# Antibody Fv design against a Paenibacillaceae spore coat protein

Target, a spore coat protein from Paenibacillaceae: MDNRYGAHETCDLHEITAFKALCLTKSKTMQALVEDPELKALLQTDIEQSTRQLKELDSLLANSVH

Starting Fv, numbered sequentially along each chain: VH: QVQLVQSGAEVKKPGASVKVSCKAFGYTSDNALIHWVRQAPGQGLEWVGWIYPGSGKTNYAQKFQGRVTMTRDTSISTAYMELSRLRSDDTAVYYCARWDLSSDYDEIWGQGTMVTVSS VL: DIQMTQSPSSVSASVGDRVTIACRASESVLAVLNWYQQRPGKAPQLLIYAASLLQSGVPSRFSGSGSGTDFTLTINSLQPEDFATYYCQQILEPPYTFGGGTKLEIK

Predicted complex (target, then binder):
């Protein structure tokens, strides 16, 4: 039962979303700075995964009950 | 505590170039980006580009590509932005801002440099 | 390029009021959005990054919310020093575009 998905869970989801957004910004910046093609590819994979996770978090926050 | 101090105001004629400097004081790490942002009188903010002083790597907004050059001298903790082939619509205050990459997001702005382009 | 649209372009309010400023992106910027305050004649100062995280030293009366394309800056209990222009900025994709600004004036 997901009773606590209300105010408390919504606050936690906002904090996680903000930190993941910060991490995404840093990964995209690091990708632009590194020259190693293997590291660039790993950063690209991380960027794609983080983007999907942020979209999923957006959906969860949009469906939050007040 | 990091501070950014920019060079003084400049008056230029169309077709000239201008080079604005941005010196960091209290600077402890090169793991940061130096962004350049301009603001025409009475207008909003416009991103010009960034430089990573650690390697000298740059990224310019397409609008400025071919006219802007960003450089740095790490020995004096100074970044530079040079804008060539100046036009009257390049009249603006030019700001530098430092984004720290090694910790939580931390952003410090210079005081701005007024560049006036008039015939 | 990602377009950032702010509304309103200006607002008049009194000390003690609550003010809400909106920022809309032309495509999703996820939560990768900054808010800035610019007092007349001064450089911009970062208030909020990652849509909702307060920069060190920013009073708790400032808060940010939203993700995707729709974002809000809220100022609770306005103080005299809060009368300034506010800008949003997306930093997901270069060029890192700003909104057109919202001027907050004393009534």
């Amino acid at each position: 039962m997901d009773n606590r998905y209300g105010a408390h869970e919504t606050c936690d989801l906002h904090e996680i979303t903000a930190f993941k957004a910060l991490c995404l910004t840093k990964s995209k910046t690091m990708q632009a700075l590194v020259e190693d093609p293997e590291l660039k590819a790993l950063l690209q994979t991380d960027i794609e995964q983080s983007t999907r996770q942020l979209k999923e978090l957006d959906s969860l926050l949009a469906n939050s009950v007040h | 505590q990091v501070q950014l101090v920019q060079s003084g105001a400049e008056v230029k004629k169309p077709g000239a170039s201008v080079k604005v400097s941005c010196k960091a004081f209290g600077y402890t790490s090169d793991n940061a980006l130096i962004h350049w942002v301009r603001q025409a009188p009475g207008q909003g903010l416009e991103w010009v580009g960034w430089i990573y002083p650690g390697s000298g790597k740059t990224n310019y907004a397409q609008k400025f590509q071919g006219r802007v050059t960003m450089t740095r001298d790490t020995s004096i903790s100074t970044a530079y932005m040079e804008l060539s082939r100046l036009r009257s619509d390049d009249t603006a205050v030019y700001y530098c801002a430092r984004w720290d990459l090694s910790s939580d997001y931390d952003e410090i702005w210079g005081q701005g440099t007024m560049v006036t382009v008039s015939s | 390029d990602i377009q950032m649209t702010q509304s309103p372009s200006s607002v008049s309010a009194s000390v003690g009021d609550r003010v809400t400023i909106a920022c809309r992106a032309s495509e999703s910027v996820l939560a990768v959005l900054n808010w800035y305050q610019q007092r007349p004649g001064k450089a911009p100062q970062l208030l909020i990054y990652a849509a909702s995280l307060l920069q060190s030293g920013v009073p708790s009366r400032f808060s940010g919310s939203g993700s995707g394309t729709d974002f809000t800056l809220t100022i609770n209990s306005l103080q005299p020093e809060d009368f300034a222009t506010y800008y949003c900025q997306q930093i997901l994709e270069p060029p890192y575009t700003f909104g057109g600004g919202t001027k907050l004036e004393i009534k």

All structures and outcomes here were computed predictions, and none was tested by experiment.

## Contacts from both variable domains

The first mutant combined VH L33V with VL L30H and E93K, and it was disfavored by the calculation relative to the starting design. VH Leu33 had rested on target Thr29, VL Leu30 had lain against target Thr51, Leu54 and Lys55, and VL Glu93 had formed a salt bridge with target Lys28. The mutant could not be placed reliably. Lysine facing lysine was a plausible liability, though the loss of either leucine may also have mattered.

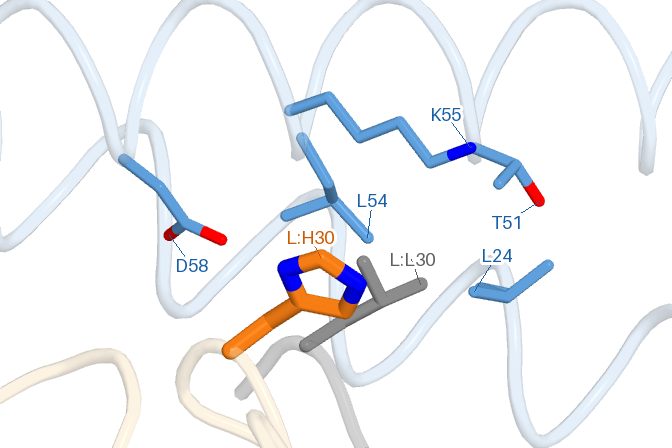
VL L30H near target Thr51, Leu54 and Lys55, with the old side chain in gray, the new one in orange and target residues in blue. These views use one predicted model apiece and draw its polar contacts as dashes; the text follows the consensus of the predictions, so the two can differ.

VH Y52F, K57Q and S103T together were inferior by the score, so the starting design remained the current lead. VH Tyr52 had contacted target Leu33, VH Lys57 had touched target Ala32 and Leu33 while pairing with Glu35, and VH Ser103 had hydrogen-bonded through its backbone to target Lys26. No dependable arrangement emerged, leaving the loss of the lysine's charge as only one possible cause.

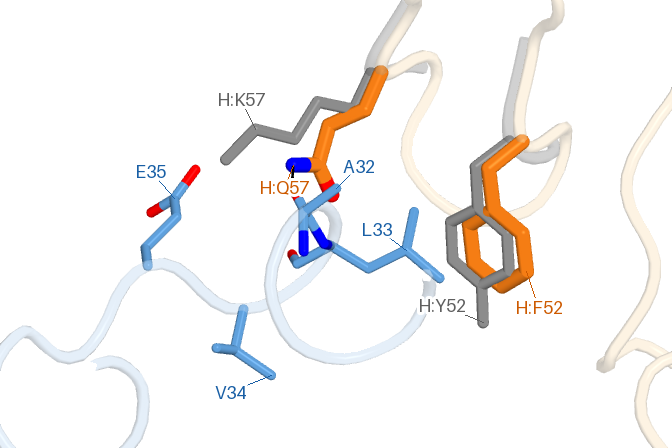
VH K57Q and Y52F beside target Ala32, Leu33 and Glu35.

The pairing of VH L33K with VL V32S was strongly disfavored. VH Leu33 and VL Val32 had offered nonpolar surfaces to target Thr29 and Ala21, respectively. The new contacts were uncertain, but a charged side chain and a small polar one probably made poor substitutes at those spots.

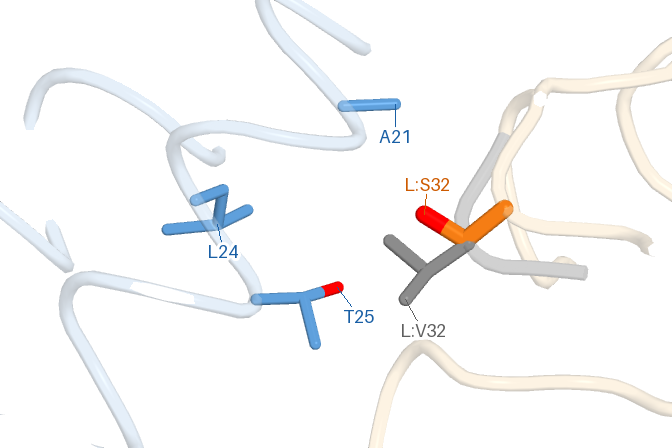
VL V32S with target Ala21, Leu24 and Thr25.

## CDR-H3 and the surrounding loops

VH L101I alone left the score about the same and was not kept. Leucine and isoleucine both leaned on target Thr29, suggesting that this contact was indifferent to where the side chain branched.

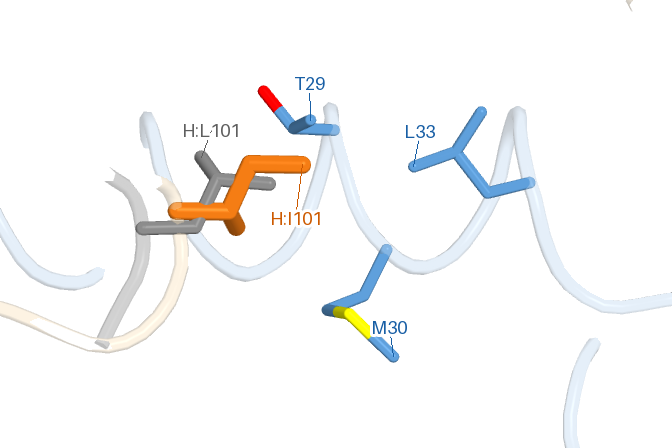
VH L101I next to target Thr29, Met30 and Leu33.

A mutant carrying VL A31G and E93D was favored by the calculation and became the current lead. The shorter VL Asp93 preserved the salt bridge to target Lys28. VL Ala31 had grazed target Thr17 and Ala21, whereas glycine brushed only Ala21. VL Val32 gained contact with target Thr25, and VL Ser67 lost its hydrogen bond to target Asp58. Glycine may have let CDR-L1 settle differently, but neither swap was tested alone.

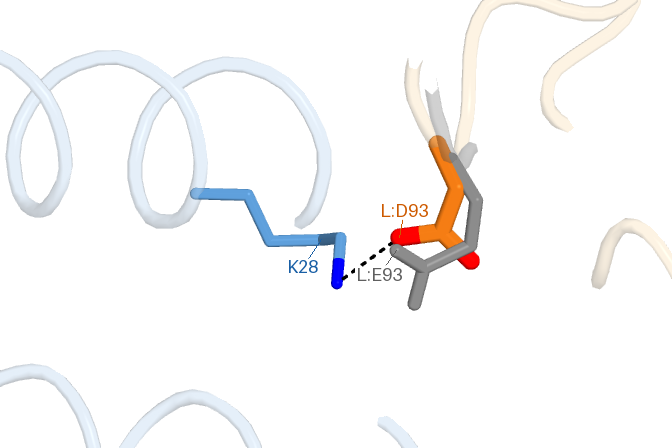
VL E93D opposite target Lys28.

With VH K57W and D104S, the design was far inferior to the current lead by the score. In that lead, VH Lys57 had lain against target Leu33, and VH Asp104 had only skimmed target Leu22 and Lys26. The mutant had no trustworthy placement, so the effect of tryptophan's bulk could not be separated from the removal of the charges.

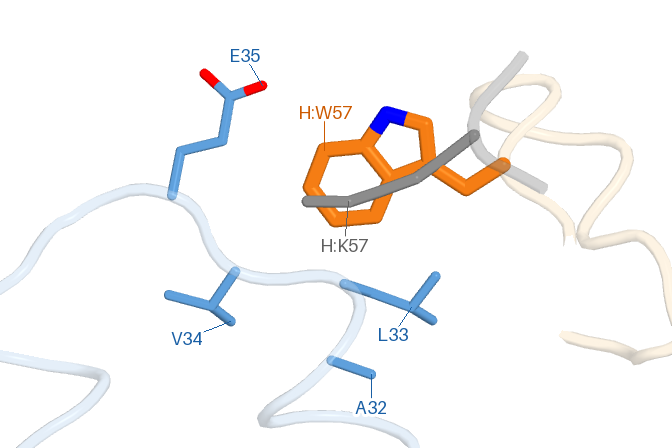
VH K57W beside target Ala32, Leu33 and Glu35.

Next came VH L101F with VL L53R and D93E, a combination that was superior by the score and took over as the current lead. VH Phe101 kept the leucine's contact with target Thr29 and extended to Leu33. VL Arg53 covered target Ala18 and Phe19 as leucine had, and the restored VL Glu93 still paired with target Lys28.

Elsewhere, VH Leu33 reached target Leu33, VL Ser67 met target Leu61, and the VL Gly68 backbone hydrogen-bonded to target Asp58, while VL Val32 lost target Thr25. The broader aromatic side chain was a plausible contributor, although the gain belonged to the swaps as a group.

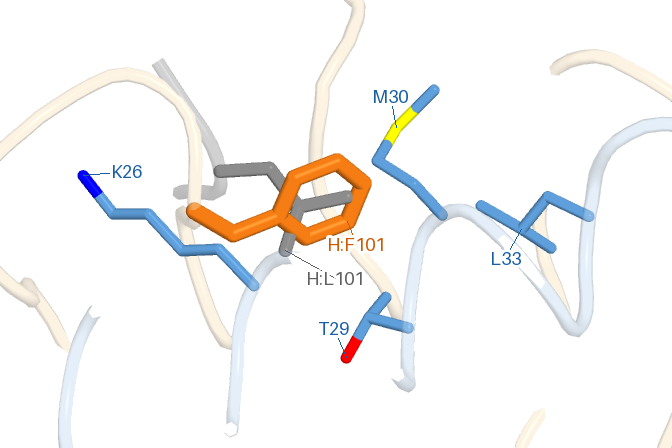
VH L101F among target Lys26, Thr29, Met30 and Leu33.

VH F101L together with VL R53I was disfavored. VH Leu101 held target Thr29 but lost Leu33, and VL Ile53 held target Ala18 but lost Phe19. The hydrogen bond from VH Lys57 to the target Ala32 backbone also disappeared, as did the contact between VL Ser67 and target Leu61. A new contact from VL Ile91 to target Thr25 apparently did not compensate.

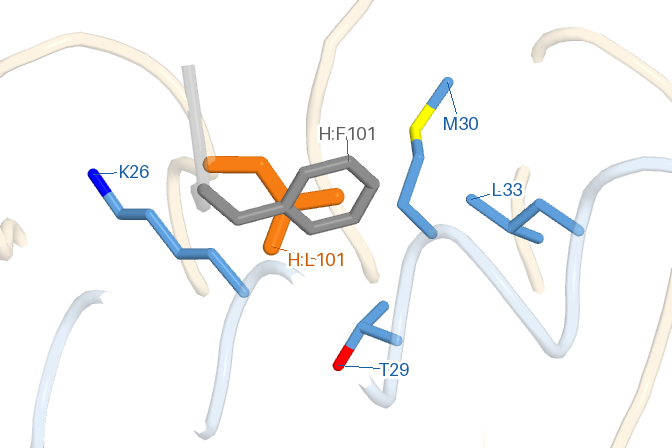
VH F101L with target Thr29 and Leu33.

## Loops around the edges of the site

The mutant with VH K57E and VL S52T was strongly disfavored by the calculation. VH Lys57 had rested on target Ala32 and hydrogen-bonded to its backbone, while VL Ser52 had made only glancing contact with target His14 and Ala18. Glutamate cannot donate such a bond, which offered a possible explanation, but there was no reliable complex in which to check it.

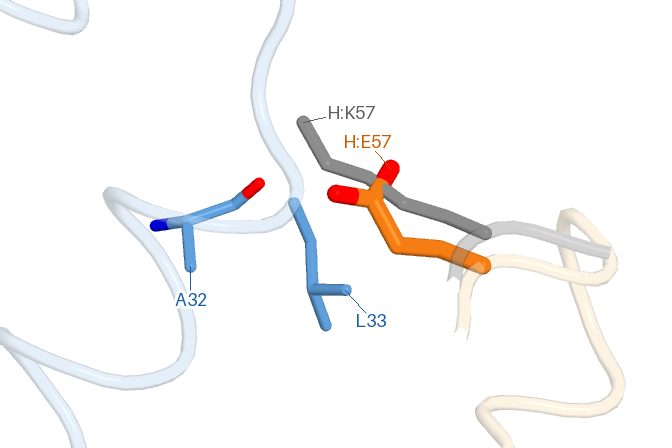
VH K57E near target Ala32 and Leu33.

VH S103Q made no appreciable difference, and the current lead retained serine. Both residues hydrogen-bonded to target Lys26 through their backbone, which probably explained why the side chain could change so freely.

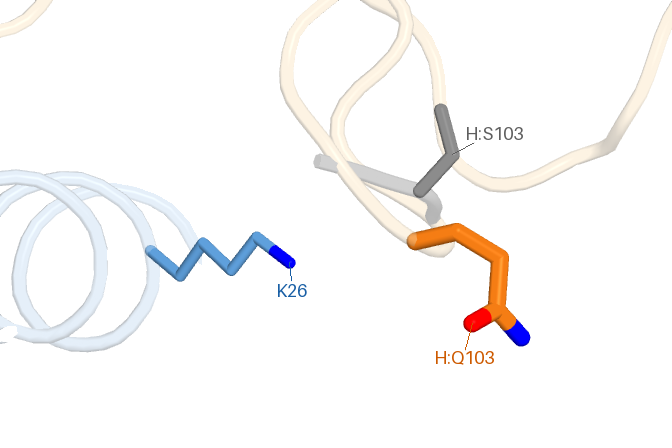
VH S103Q alongside target Lys26.

Combining VH K57F and S103N with VL L30D gave a mutant that was far inferior by the score. The original residues had engaged target Ala32, Lys26, and the Thr51 and Leu54 patch, respectively, and their replacements could not be positioned with confidence. Phenylalanine lacked lysine's hydrogen-bond donor, and aspartate brought charge to a largely nonpolar contact, so either could have been costly.

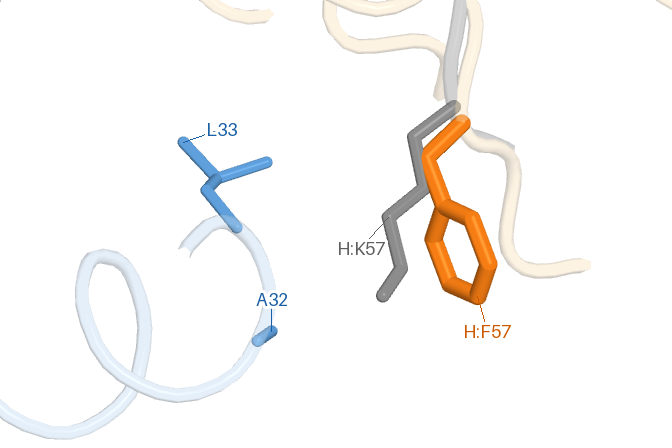
VH K57F, laid onto the earlier design's pose, with target Ala32 and Leu33.

VH L33F plus VL L30R was heavily disfavored. VH Leu33 had fitted against target Thr29 and Leu33, and VL Leu30 against target Thr51 and Leu54. The calculation settled on no convincing complex. Both replacements were larger and one was charged, so crowding or an unsatisfied charge may have been responsible.

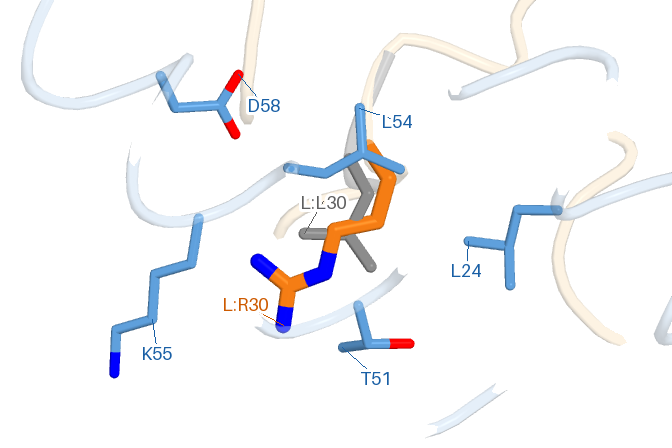
VL L30R near target Thr51, Leu54, Lys55 and Asp58.

The single swap VL S52L came out about level with the current lead and was not carried forward. Leucine turned serine's faint touch on target His14 and Ala18 into fuller packing, but VL Ser67 lost its contacts with target Asp58 and Leu61. The local gain seemed to be offset by the loss elsewhere.

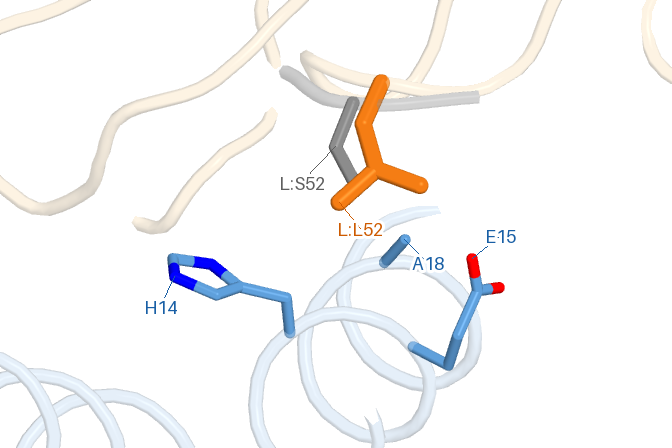
VL S52L beside target His14, Glu15 and Ala18.

VL L30S and E93Y together proved greatly inferior by the score. These swaps removed the leucine that had covered target Thr51 and Leu54, along with the carboxylate that had paired with target Lys28. The mutant's geometry remained unresolved, but serine seemed too small to replace that packing, and neutral tyrosine could not supply a salt bridge.

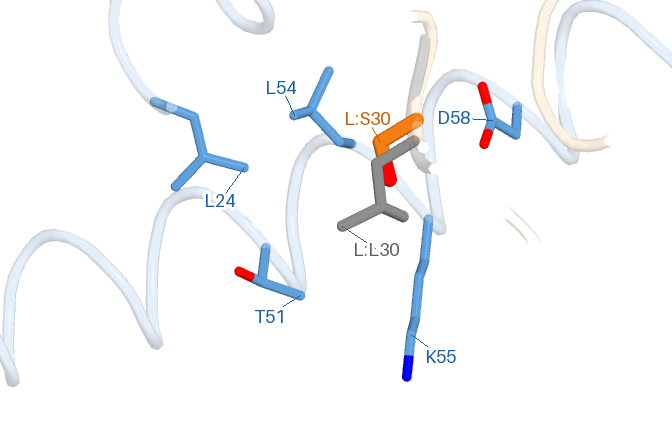
VL L30S with target Leu24, Thr51 and Leu54.

For VL G31A with R53I, the result was inferior by the score, and the current lead stood. VL Ala31 regained a light touch on target Thr17, while VL Ile53 again kept target Ala18 without reaching Phe19. VL Tyr49 gained target Leu22, VL Ser67 traded packing against target Asp58 and Leu61 for a hydrogen bond to Asp58, and VL Gly68 lost its own bond to that residue. Both Ile53 mutants had now lost the Phe19 contact and been disfavored, although each carried another swap.

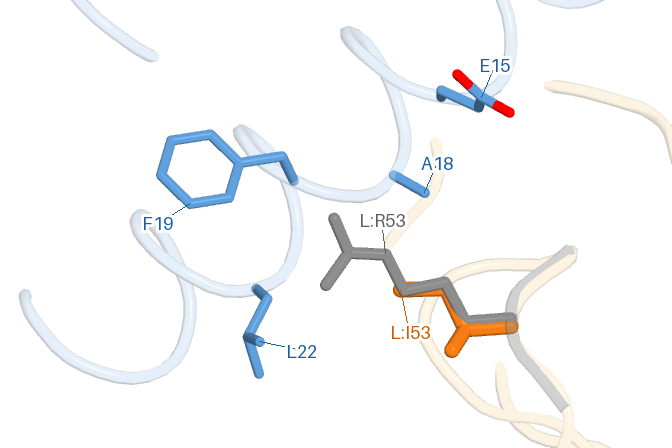
VL R53I near target Ala18, Phe19 and Leu22.

## The target helix from Ala18 to Thr25

VL A50M, made alone, was favored by the calculation and became the current lead. Alanine had reached only target Ala18, whereas methionine lay against Ala18, Ala21, Leu22 and Thr25. These residues lined one face of a helix, and the long, flexible, nonpolar side chain probably filled space that alanine had left open.

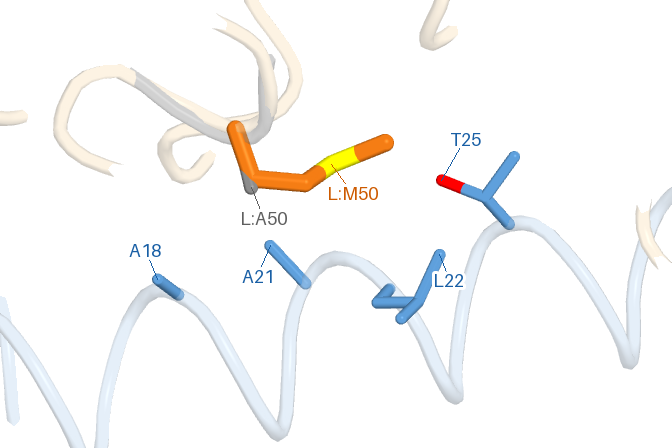
VL A50M with target Ala18, Ala21, Leu22 and Thr25.

VL M50Q followed and was inferior by the score. Glutamine still contacted target Ala18, Ala21 and Leu22 and formed a hydrogen bond to Thr25, while VH Phe101 regained a contact with target Leu33. The contacts alone did not explain the decline. Burying a polar amide against this mostly nonpolar surface may have cost more than the hydrogen bond returned.

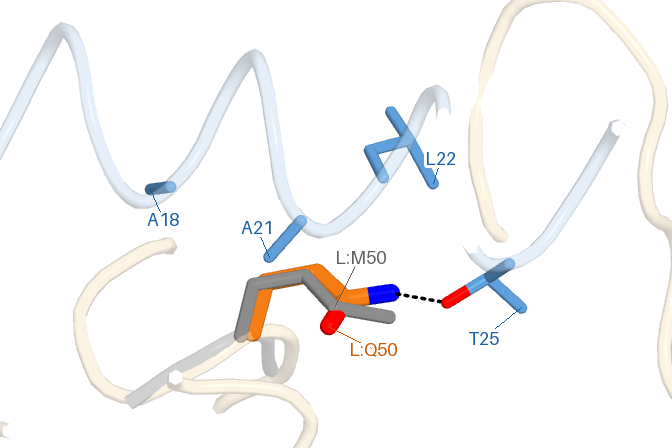
VL M50Q beside target Ala18, Ala21, Leu22 and Thr25.

A mutant joining VH D104E to VL M50A was strongly disfavored. VL Ala50 fell back to touching only target Ala18, and VH Glu104 grazed target Lys26 but lost aspartate's faint contact with Leu22. Removing the methionine probably explained part of the drop. Because the drop exceeded the earlier gain from A50M, the VH swap may have added to it.

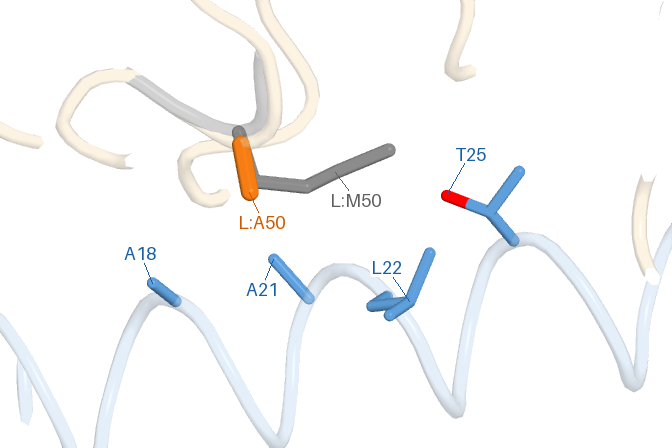
VL M50A near target Ala18, Ala21, Leu22 and Thr25.

## The whole interface

The best design carried VH L101F and VL A31G, A50M and L53R, with VL position 93 back at glutamate. It was far superior to the start by the score, and its interface was predicted with moderate confidence.

Final Fv: VH: QVQLVQSGAEVKKPGASVKVSCKAFGYTSDNALIHWVRQAPGQGLEWVGWIYPGSGKTNYAQKFQGRVTMTRDTSISTAYMELSRLRSDDTAVYYCARWDFSSDYDEIWGQGTMVTVSS VL: DIQMTQSPSSVSASVGDRVTIACRASESVLGVLNWYQQRPGKAPQLLIYMASRLQSGVPSRFSGSGSGTDFTLTINSLQPEDFATYYCQQILEPPYTFGGGTKLEIK

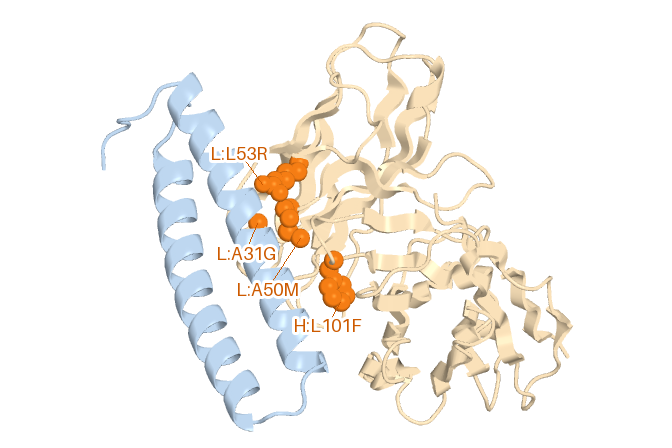
The final complex, with the target in pale blue, the binder in pale orange and the side chains that differ from the start as orange spheres.

The predictions favored a binder that laid nonpolar side chains along the target's helices. The clearest case was VL position 50, where methionine spanned target Ala18, Ala21, Leu22 and Thr25 and was preferred to both alanine and glutamine. Less directly, they supported phenylalanine at VH 101, which finally lay against target Lys26 and Thr29, arginine at VL 53 over target Ala18 and Phe19, and glycine at VL 31.

The favored designs also kept leucines at VH 33 and VL 30 and an acidic residue at VL 93 facing target Lys28. In the final model, aromatic VH Trp50 and Tyr52 covered target Leu33, and VH Lys57 donated a hydrogen bond to the target Ala32 backbone. VH 103 and VL 52 each tolerated a larger side chain without benefit.

The calculation disfavored every mutant that replaced VH Leu33, Lys57 or Asp104, replaced VL Leu30, put isoleucine at VL 53, or removed the negative charge at VL 93. Those swaps always came with others, so the predictions counseled avoiding them without establishing the cost of any one.